Mutating a minibinder against a PTS IIB component

The target was the lactose/cellobiose-specific IIB component of the PTS system.

Target sequence: MAKTTIMLACAAGMSTSLLVTKMQAAADEKGLDTEIFAVPAPEVDDILSEKKVDVLLLGPQVRYLLDQFTEKLAQKNIPVGVIPMVDYGMMNGSKVLALAEELIGG

Starting binder sequence: QPLSPPEKLFLKALNLLDEFHEKYGSKNIEAKKSVHEKVLVALGKNLDKLGKPSDVIKIIEGVLKEEKDEEEKKILKKLIKYFKKELGVNN

Co-folded model of the target and the binder:
Amino acid sequence: MAKTTIMLACAAGMSTSLLVTKMQAAADEKGLDTEIFAVPAPEVDDILSEKKVDVLLLGPQVRYLLDQFTEKLAQKNIPVGVIPMVDYGMMNGSKVLALAEELIGG
Amino acid sequence: QPLSPPEKLFLKALNLLDEFHEKYGSKNIEAKKSVHEKVLVALGKNLDKLGKPSDVIKIIEGVLKEEKDEEEKKILKKLIKYFKKELGVNN
Repeated sequence: MAKTTIMLACAAGMSTSLLVTKMQAAADEKGLDTEIFAVPAPEVDDILSEKKVDVLLLGPQVRYLLDQFTEKLAQKNIPVGVIPMVDYGMMNGSKVLALAEELIGG
Repeated sequence: QPLSPPEKLFLKALNLLDEFHEKYGSKNIEAKKSVHEKVLVALGKNLDKLGKPSDVIKIIEGVLKEEKDEEEKKILKKLIKYFKKELGVNN
């Protein structure tokens, strides 16, 4: 299976770093070849110009950017989703990973 | 989509938790990470029950009550003081 790249756009902080760690653990447990990383929302465009990304997930703190990014990234065929607040809060890496997979497959 | 009152309060708590991590000068990074995760999970588990700022405080106090590690207890006590100040909940 081809390597999958999942980018999160969140505020920088320990909450986001912990979630990425949990998502990577879930991906590893499933045997998925997945790269997962987070950037501050203002850096998204620069990263996309340099790196292949299969899906963008927005943290709940930047959910107001959903329409903007969905329109912009549609030109690149990159789906965009918002991480449910409960899954972000509970550090549910498995559910957030599943959201990313659903968006890619959908 | 407008945020519900519990969701607004949760996001405020999330922001304060991240800010506390940046401001609290503990050399024990692992204890800070452990406290951060425990509090965040407790808040997430009780998201639908957040009605007022004091509910946030009660949840964090519950984490402190069950905590056995002395360094984590110290961090939690400072976190509770920080949250009370920032949310306007009097001691």

All structures and binding effects described here were predicted by computation, and none was measured.

1. The first mutant, Q1Y/E7W/L14Y, was predicted to weaken binding greatly relative to its parent, the starting binder. Y1 leaned on target R63, which Q1 had only grazed, while binder L3 lost that contact. On helix 1, W7 lay against target M85 as the glutamate had, and Y14 traded target Q61 for S15 and hydrogen-bonded to target Y88. These plausible contacts did not explain so large a loss, and the parent was kept.

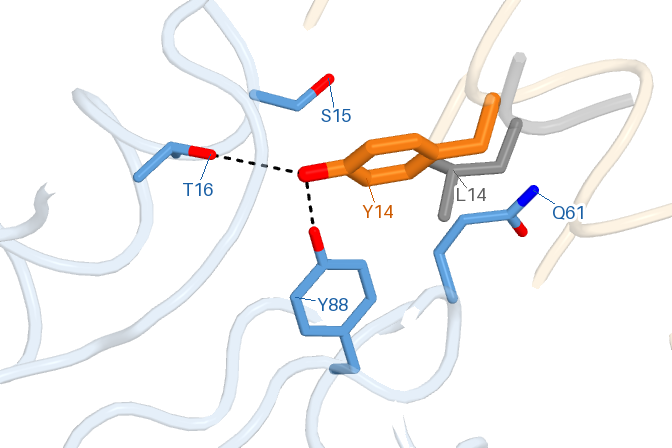
L14Y is shown near target S15, T16, Q61 and Y88, with the old side chain gray, the new one orange and target residues blue. These views use one predicted model apiece and draw its polar contacts as dashes; the text goes by what most predictions agree on, which may be fewer bonds.

2. E7V/E37I was also predicted to impair binding severely. In the parent, E7 rested on target M85, and E37 on helix 2 formed a salt bridge with target K22. The mutant could not be placed reliably on the target. Replacing acids with branched hydrophobic residues may have removed useful charge pairing, but neither mutation could be blamed alone.

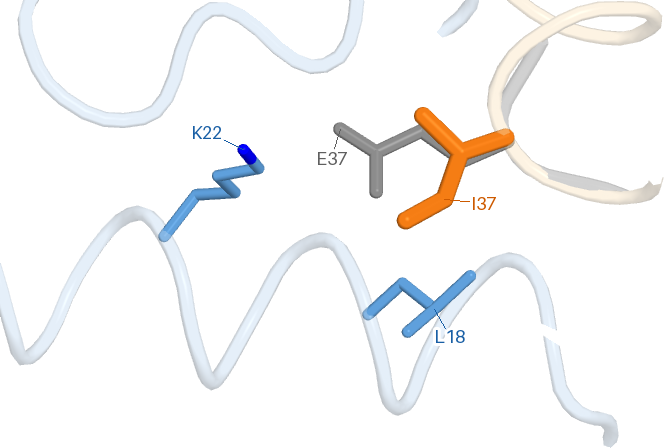
E37I is shown with target L18 and K22.

3. With E7F/E37G/L47I, binding was again predicted to weaken sharply, and no dependable pose emerged. The same glutamates were gone, and L47 on helix 2, another neighbor of target M85, had changed too. Glycine cannot form a salt bridge and tends to loosen helices, but the shared loss of the acids was the simplest link to the previous mutant.

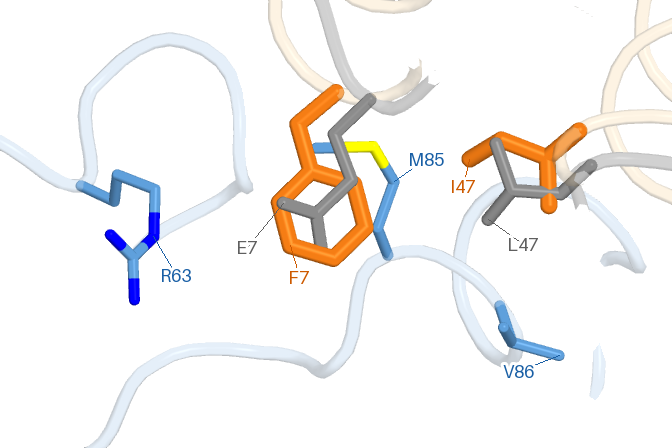
E7F and L47I are shown with target R63, M85 and V86.

4. D48E/K78G/N90S was predicted to leave binding about the same. These positions, on helix 2, helix 4 and a loop respectively, made no lasting contact with the target before or after, which probably explained the tolerance. The mutations were not carried forward.

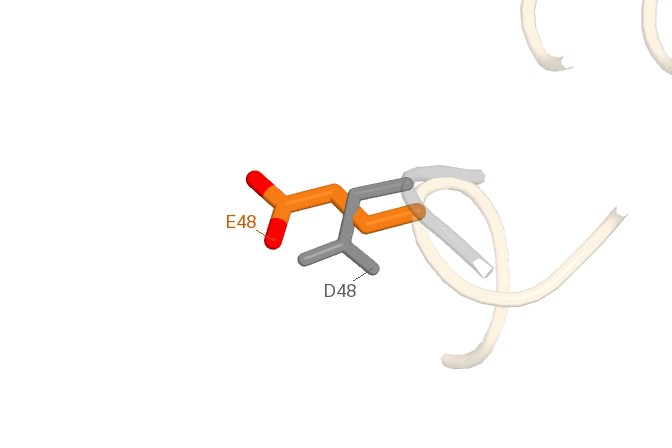
D48E is shown, with no target residue near enough to draw.

5. L11N/K33Q/L47F was predicted to impair binding. On helix 1, L11 had nestled against target P60, Q61 and M85, whereas polar N11 reached only M85. On helix 2, Q33 kept target M14 and added L18, and F47 shifted from target M85 to V86. Poorer hydrophobic cover at position 11 was a reasonable suspect, though it was not isolated.

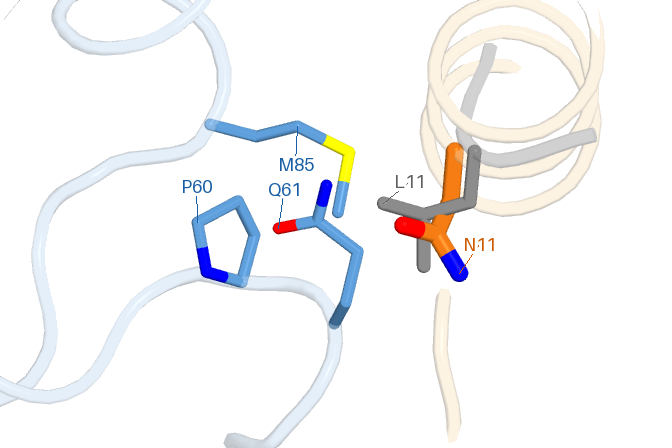
L11N is shown with target P60, Q61 and M85.

6. For N15L/L40F/K45G, predicted binding hardly changed. On helix 2, F40 added target Y88 to the leucine's contacts with target S15, G89 and M91, while G45 largely gave up the lysine's packing against target M90. On helix 1, L15 lost a faint touch on target Q61. Gains and losses may have cancelled, or each may have mattered little.

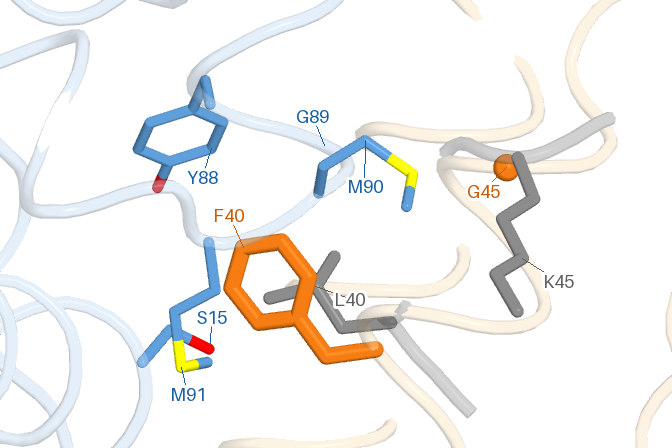
L40F and K45G are shown with target S15, Y88, G89, M90 and M91.

7. L14Y/K33I made little difference to predicted binding. Y14 left target Q61 and lay against target S15, Y88 and G89, while I33 moved from target M14 to L18. Binder E7 also gained a salt bridge with target R63. Since tyrosine was tolerated here, the first mutant's loss more likely involved Q1Y, E7W or the combination.

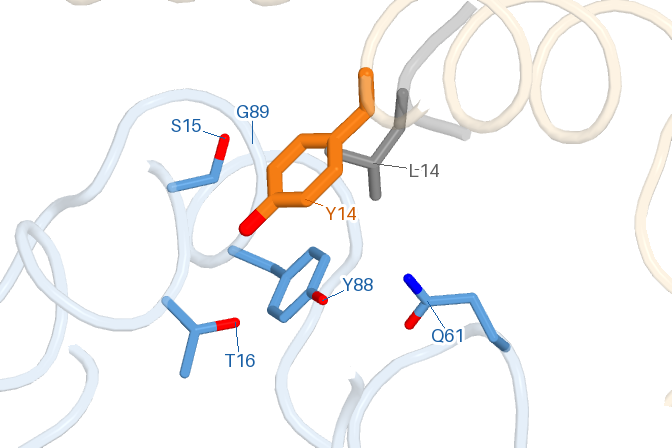
L14Y is shown with target S15, T16, Q61, Y88 and G89.

8. L14K/E37D/L47V was predicted to weaken binding. D37 preserved the salt bridge with target K22, but the shorter V47 no longer reached target M85. K14 exchanged target Q61 for S15 and stayed beside target Y88, putting a charge where leucine had been. Either that charge or the thinner packing could have been costly. The starting binder remained the parent.

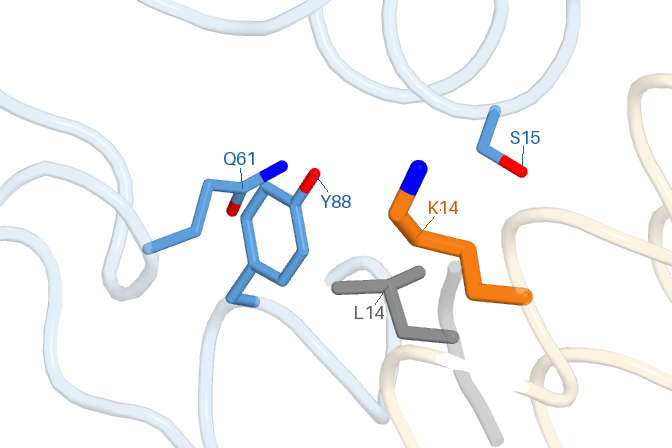
L14K is shown with target S15, Q61 and Y88.

9. H21A/G25P was predicted to improve binding, and this mutant became the parent. A21 on helix 1 touched target M14 just as the histidine had, and loop position 25 stayed clear of the target, so the contacts offered no explanation. Alanine favors helices and proline restricts loops, so a better-organized binder was one possibility.

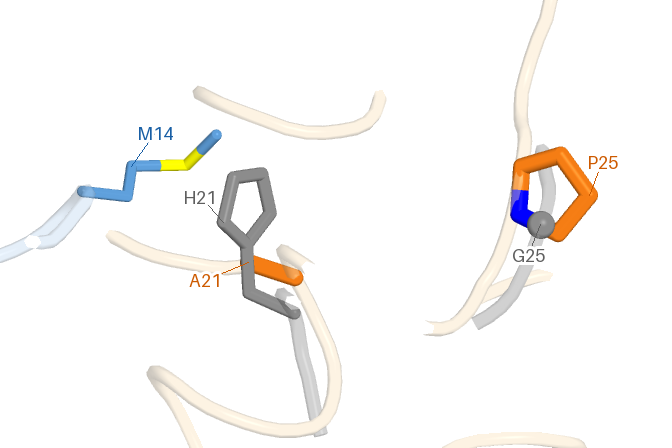
H21A and G25P are shown with target M14.

10. Against the new parent, D18T/H36F/K45W was predicted to impair binding. D18 on helix 1 had hydrogen-bonded to the backbone of target M14 and S15 and to the S15 side chain. H36 on helix 2 had also bonded to that serine while lying against target M14 and L18. Now T18 bonded to target Q61 instead, F36 made no stable contact, and binder E37 lost its salt bridge, although W45 kept target M90. The pattern suggested that the polar network had helped hold the binder in position.

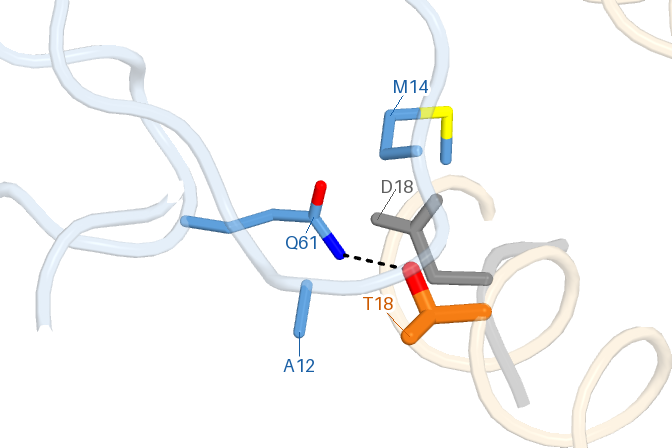
D18T is shown with target A12, M14 and Q61, with the old binder laid onto the new pose.

11. A21K/L40G/K45E left predicted binding essentially unchanged. K21 still met target M14, so a small residue did not seem required there. G40 gave up packing against target S15, G89 and M91, and E45 only brushed target M90. New contacts, including a hydrogen bond from binder N15 to target Q61, may have compensated. The parent was retained.

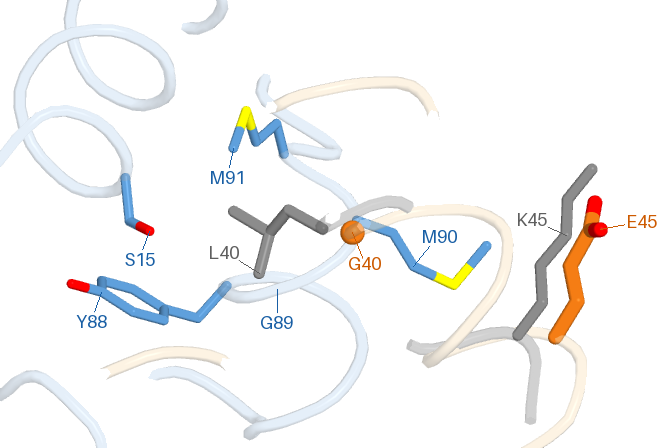
L40G and K45E are shown with target S15, Y88, G89, M90 and M91.

12. F10Q/K33S/K45L was likewise predicted to have little effect on binding. Q10 on helix 1 kept target M85 but lost G89, S33 mostly withdrew from target M14, and L45 took over the lysine's place against target M90. Neither the aromatic ring nor these lysines appeared essential, but the replacements were not adopted.

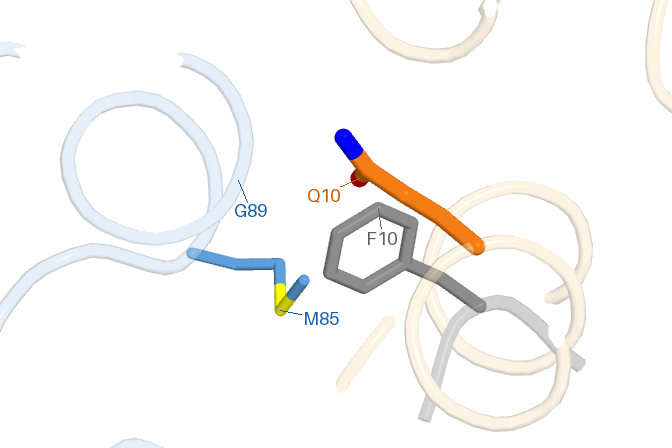
F10Q is shown with target M85 and G89.

13. L3Y/L11S/K45W was predicted to weaken binding. In the N-terminal loop, Y3 kept target R63, added packing against target P60 and M85, and hydrogen-bonded to the P60 backbone. W45 stayed on target M90. However, small polar S11 scarcely reached the patch that leucine had covered. This again pointed toward position 11, although the bulky newcomers could also have contributed.

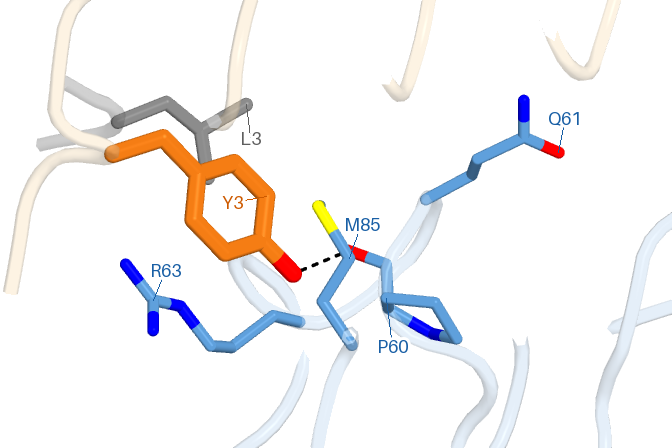
L3Y is shown with target P60, Q61, R63 and M85.

14. N15D/V41H/L47I was predicted to strengthen binding and was carried forward as the parent. H41 on helix 2 retained the valine's contact with target M90, and its backbone hydrogen-bonded to that of target G89. I47 extended its packing from target M85 to include V86, while D15 made no persistent contact. A closer fit along helix 2 was a plausible cause. L47I had also appeared in mutant 3, so that loss now looked still more attributable to the glutamate mutations.

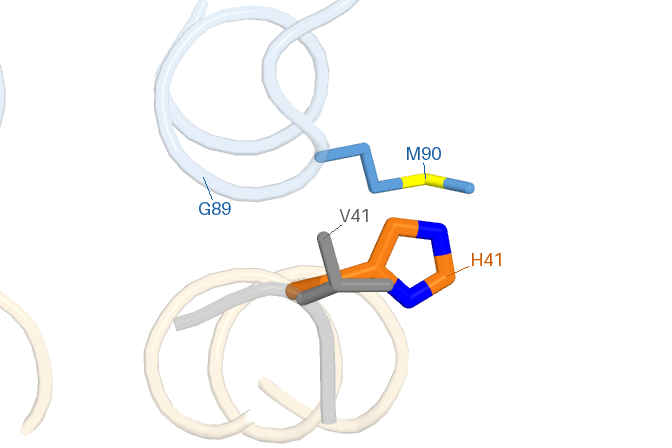
V41H is shown with target G89 and M90.

15. L11R/I47V was predicted to impair binding greatly. R11 hydrogen-bonded to the backbone of target Q61 and still touched target M85, but lost the leucine's contact with target P60. V47 fell short of both target M85 and V86. A new hydrogen bond apparently could not make up for putting a charge on a largely nonpolar patch while trimming the packing nearby.

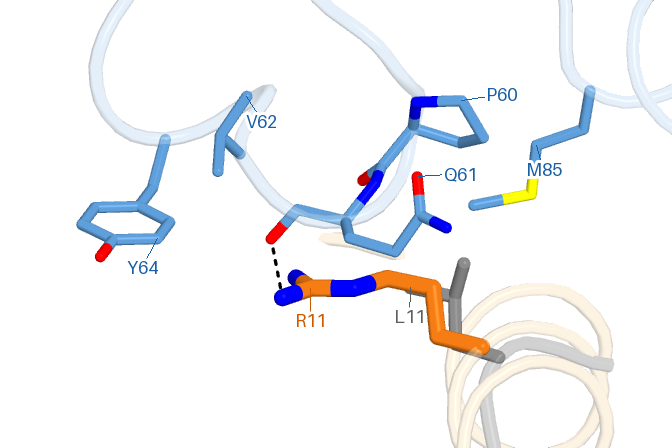
L11R is shown with target P60, Q61, V62, Y64 and M85.

16. Q1S/H41A/G44A was predicted to improve binding, making this mutant the parent. On helix 2, the added methyl of A44 settled against target G89 and M90, which glycine had only skimmed. A41 kept target M90 but lost the backbone bond to target G89, so that bond seemed dispensable. S1 hydrogen-bonded to target R63, replacing a bond from the Q1 backbone. Snugger packing and alanine's helical preference may both have helped, but no single mutation could be credited.

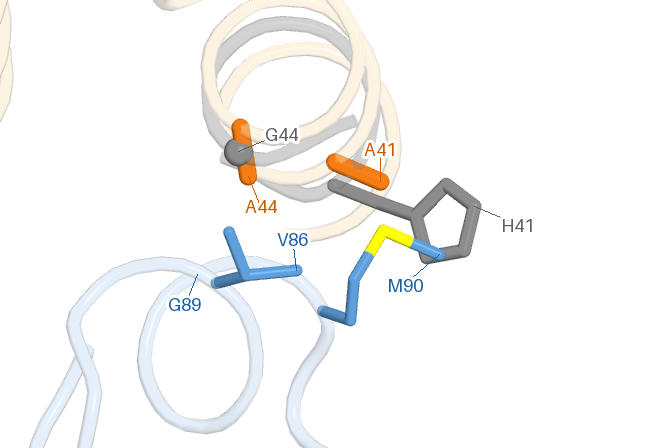
G44A and H41A are shown with target V86, G89 and M90.

17. L14F/K33G/E37R was predicted to weaken binding. F14 preserved contacts with target Q61 and Y88 and added S15, whereas G33 lost the lysine's packing against target M14 and L18. R37 still touched target L18 but could not form the salt bridge with target K22. Charge reversal beside that lysine and a glycine within the helix were both credible causes, and the parent stood.

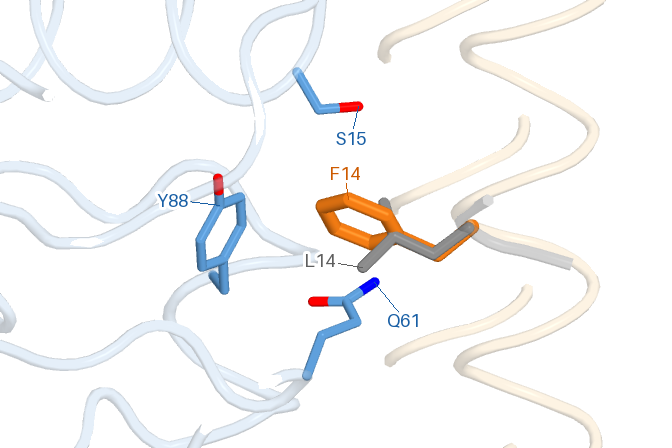
L14F is shown with target S15, Q61 and Y88.

The best design overall was mutant 16, which carried Q1S/N15D/H21A/G25P/V41A/G44A/L47I relative to the starting binder. Together, these mutations were predicted to strengthen binding greatly, and the interface was modelled with confidence.

Final binder sequence: SPLSPPEKLFLKALDLLDEFAEKYPSKNIEAKKSVHEKVLAALAKNIDKLGKPSDVIKIIEGVLKEEKDEEEKKILKKLIKYFKKELGVNN

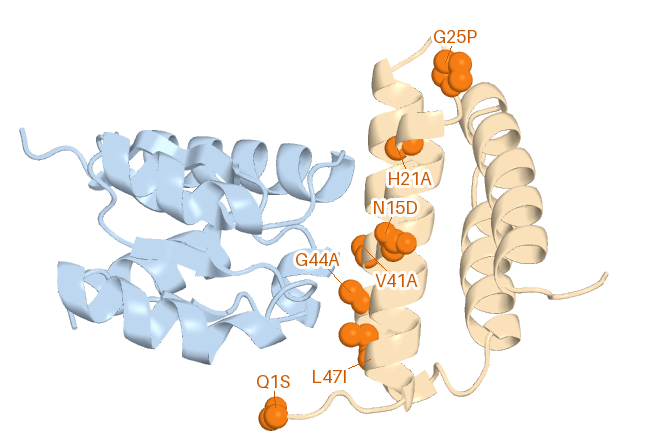
The final complex is shown with the target pale blue, the binder pale orange and side chains that differ from the start as orange spheres.

Taken together, the predictions favored a binder whose first two helices combined hydrophobic packing with well-placed polar groups. They favored leucine at binder position 11, against target P60 and M85, and isoleucine at position 47, beside target M85. Every mutant with a polar or charged residue at 11, or valine at 47, fared worse. Binder L14 covered target Q61 and Y88, and no replacement came with a gain. Alanines at binder positions 41 and 44 suited the surface around target G89 and M90, while A21 and P25 were favored as a pair.

On the polar side, the predictions favored keeping binder D18 and H36 for hydrogen bonds around target S15, and binder E37 opposite target K22. They also favored keeping binder E7, near target M85 and R63: every hydrophobic replacement there accompanied a large predicted loss. Binder positions 10, 33, 40 and 45 were more forgiving, although both mutants with W45 fared worse.

Because mutations always came in groups, these preferences remained inferences. Within that limit, the predictions argued against removing the glutamates at 7 and 37, disrupting the hydrogen bonds to target S15, or trading the aliphatic packing around target M85 for polar or shorter side chains.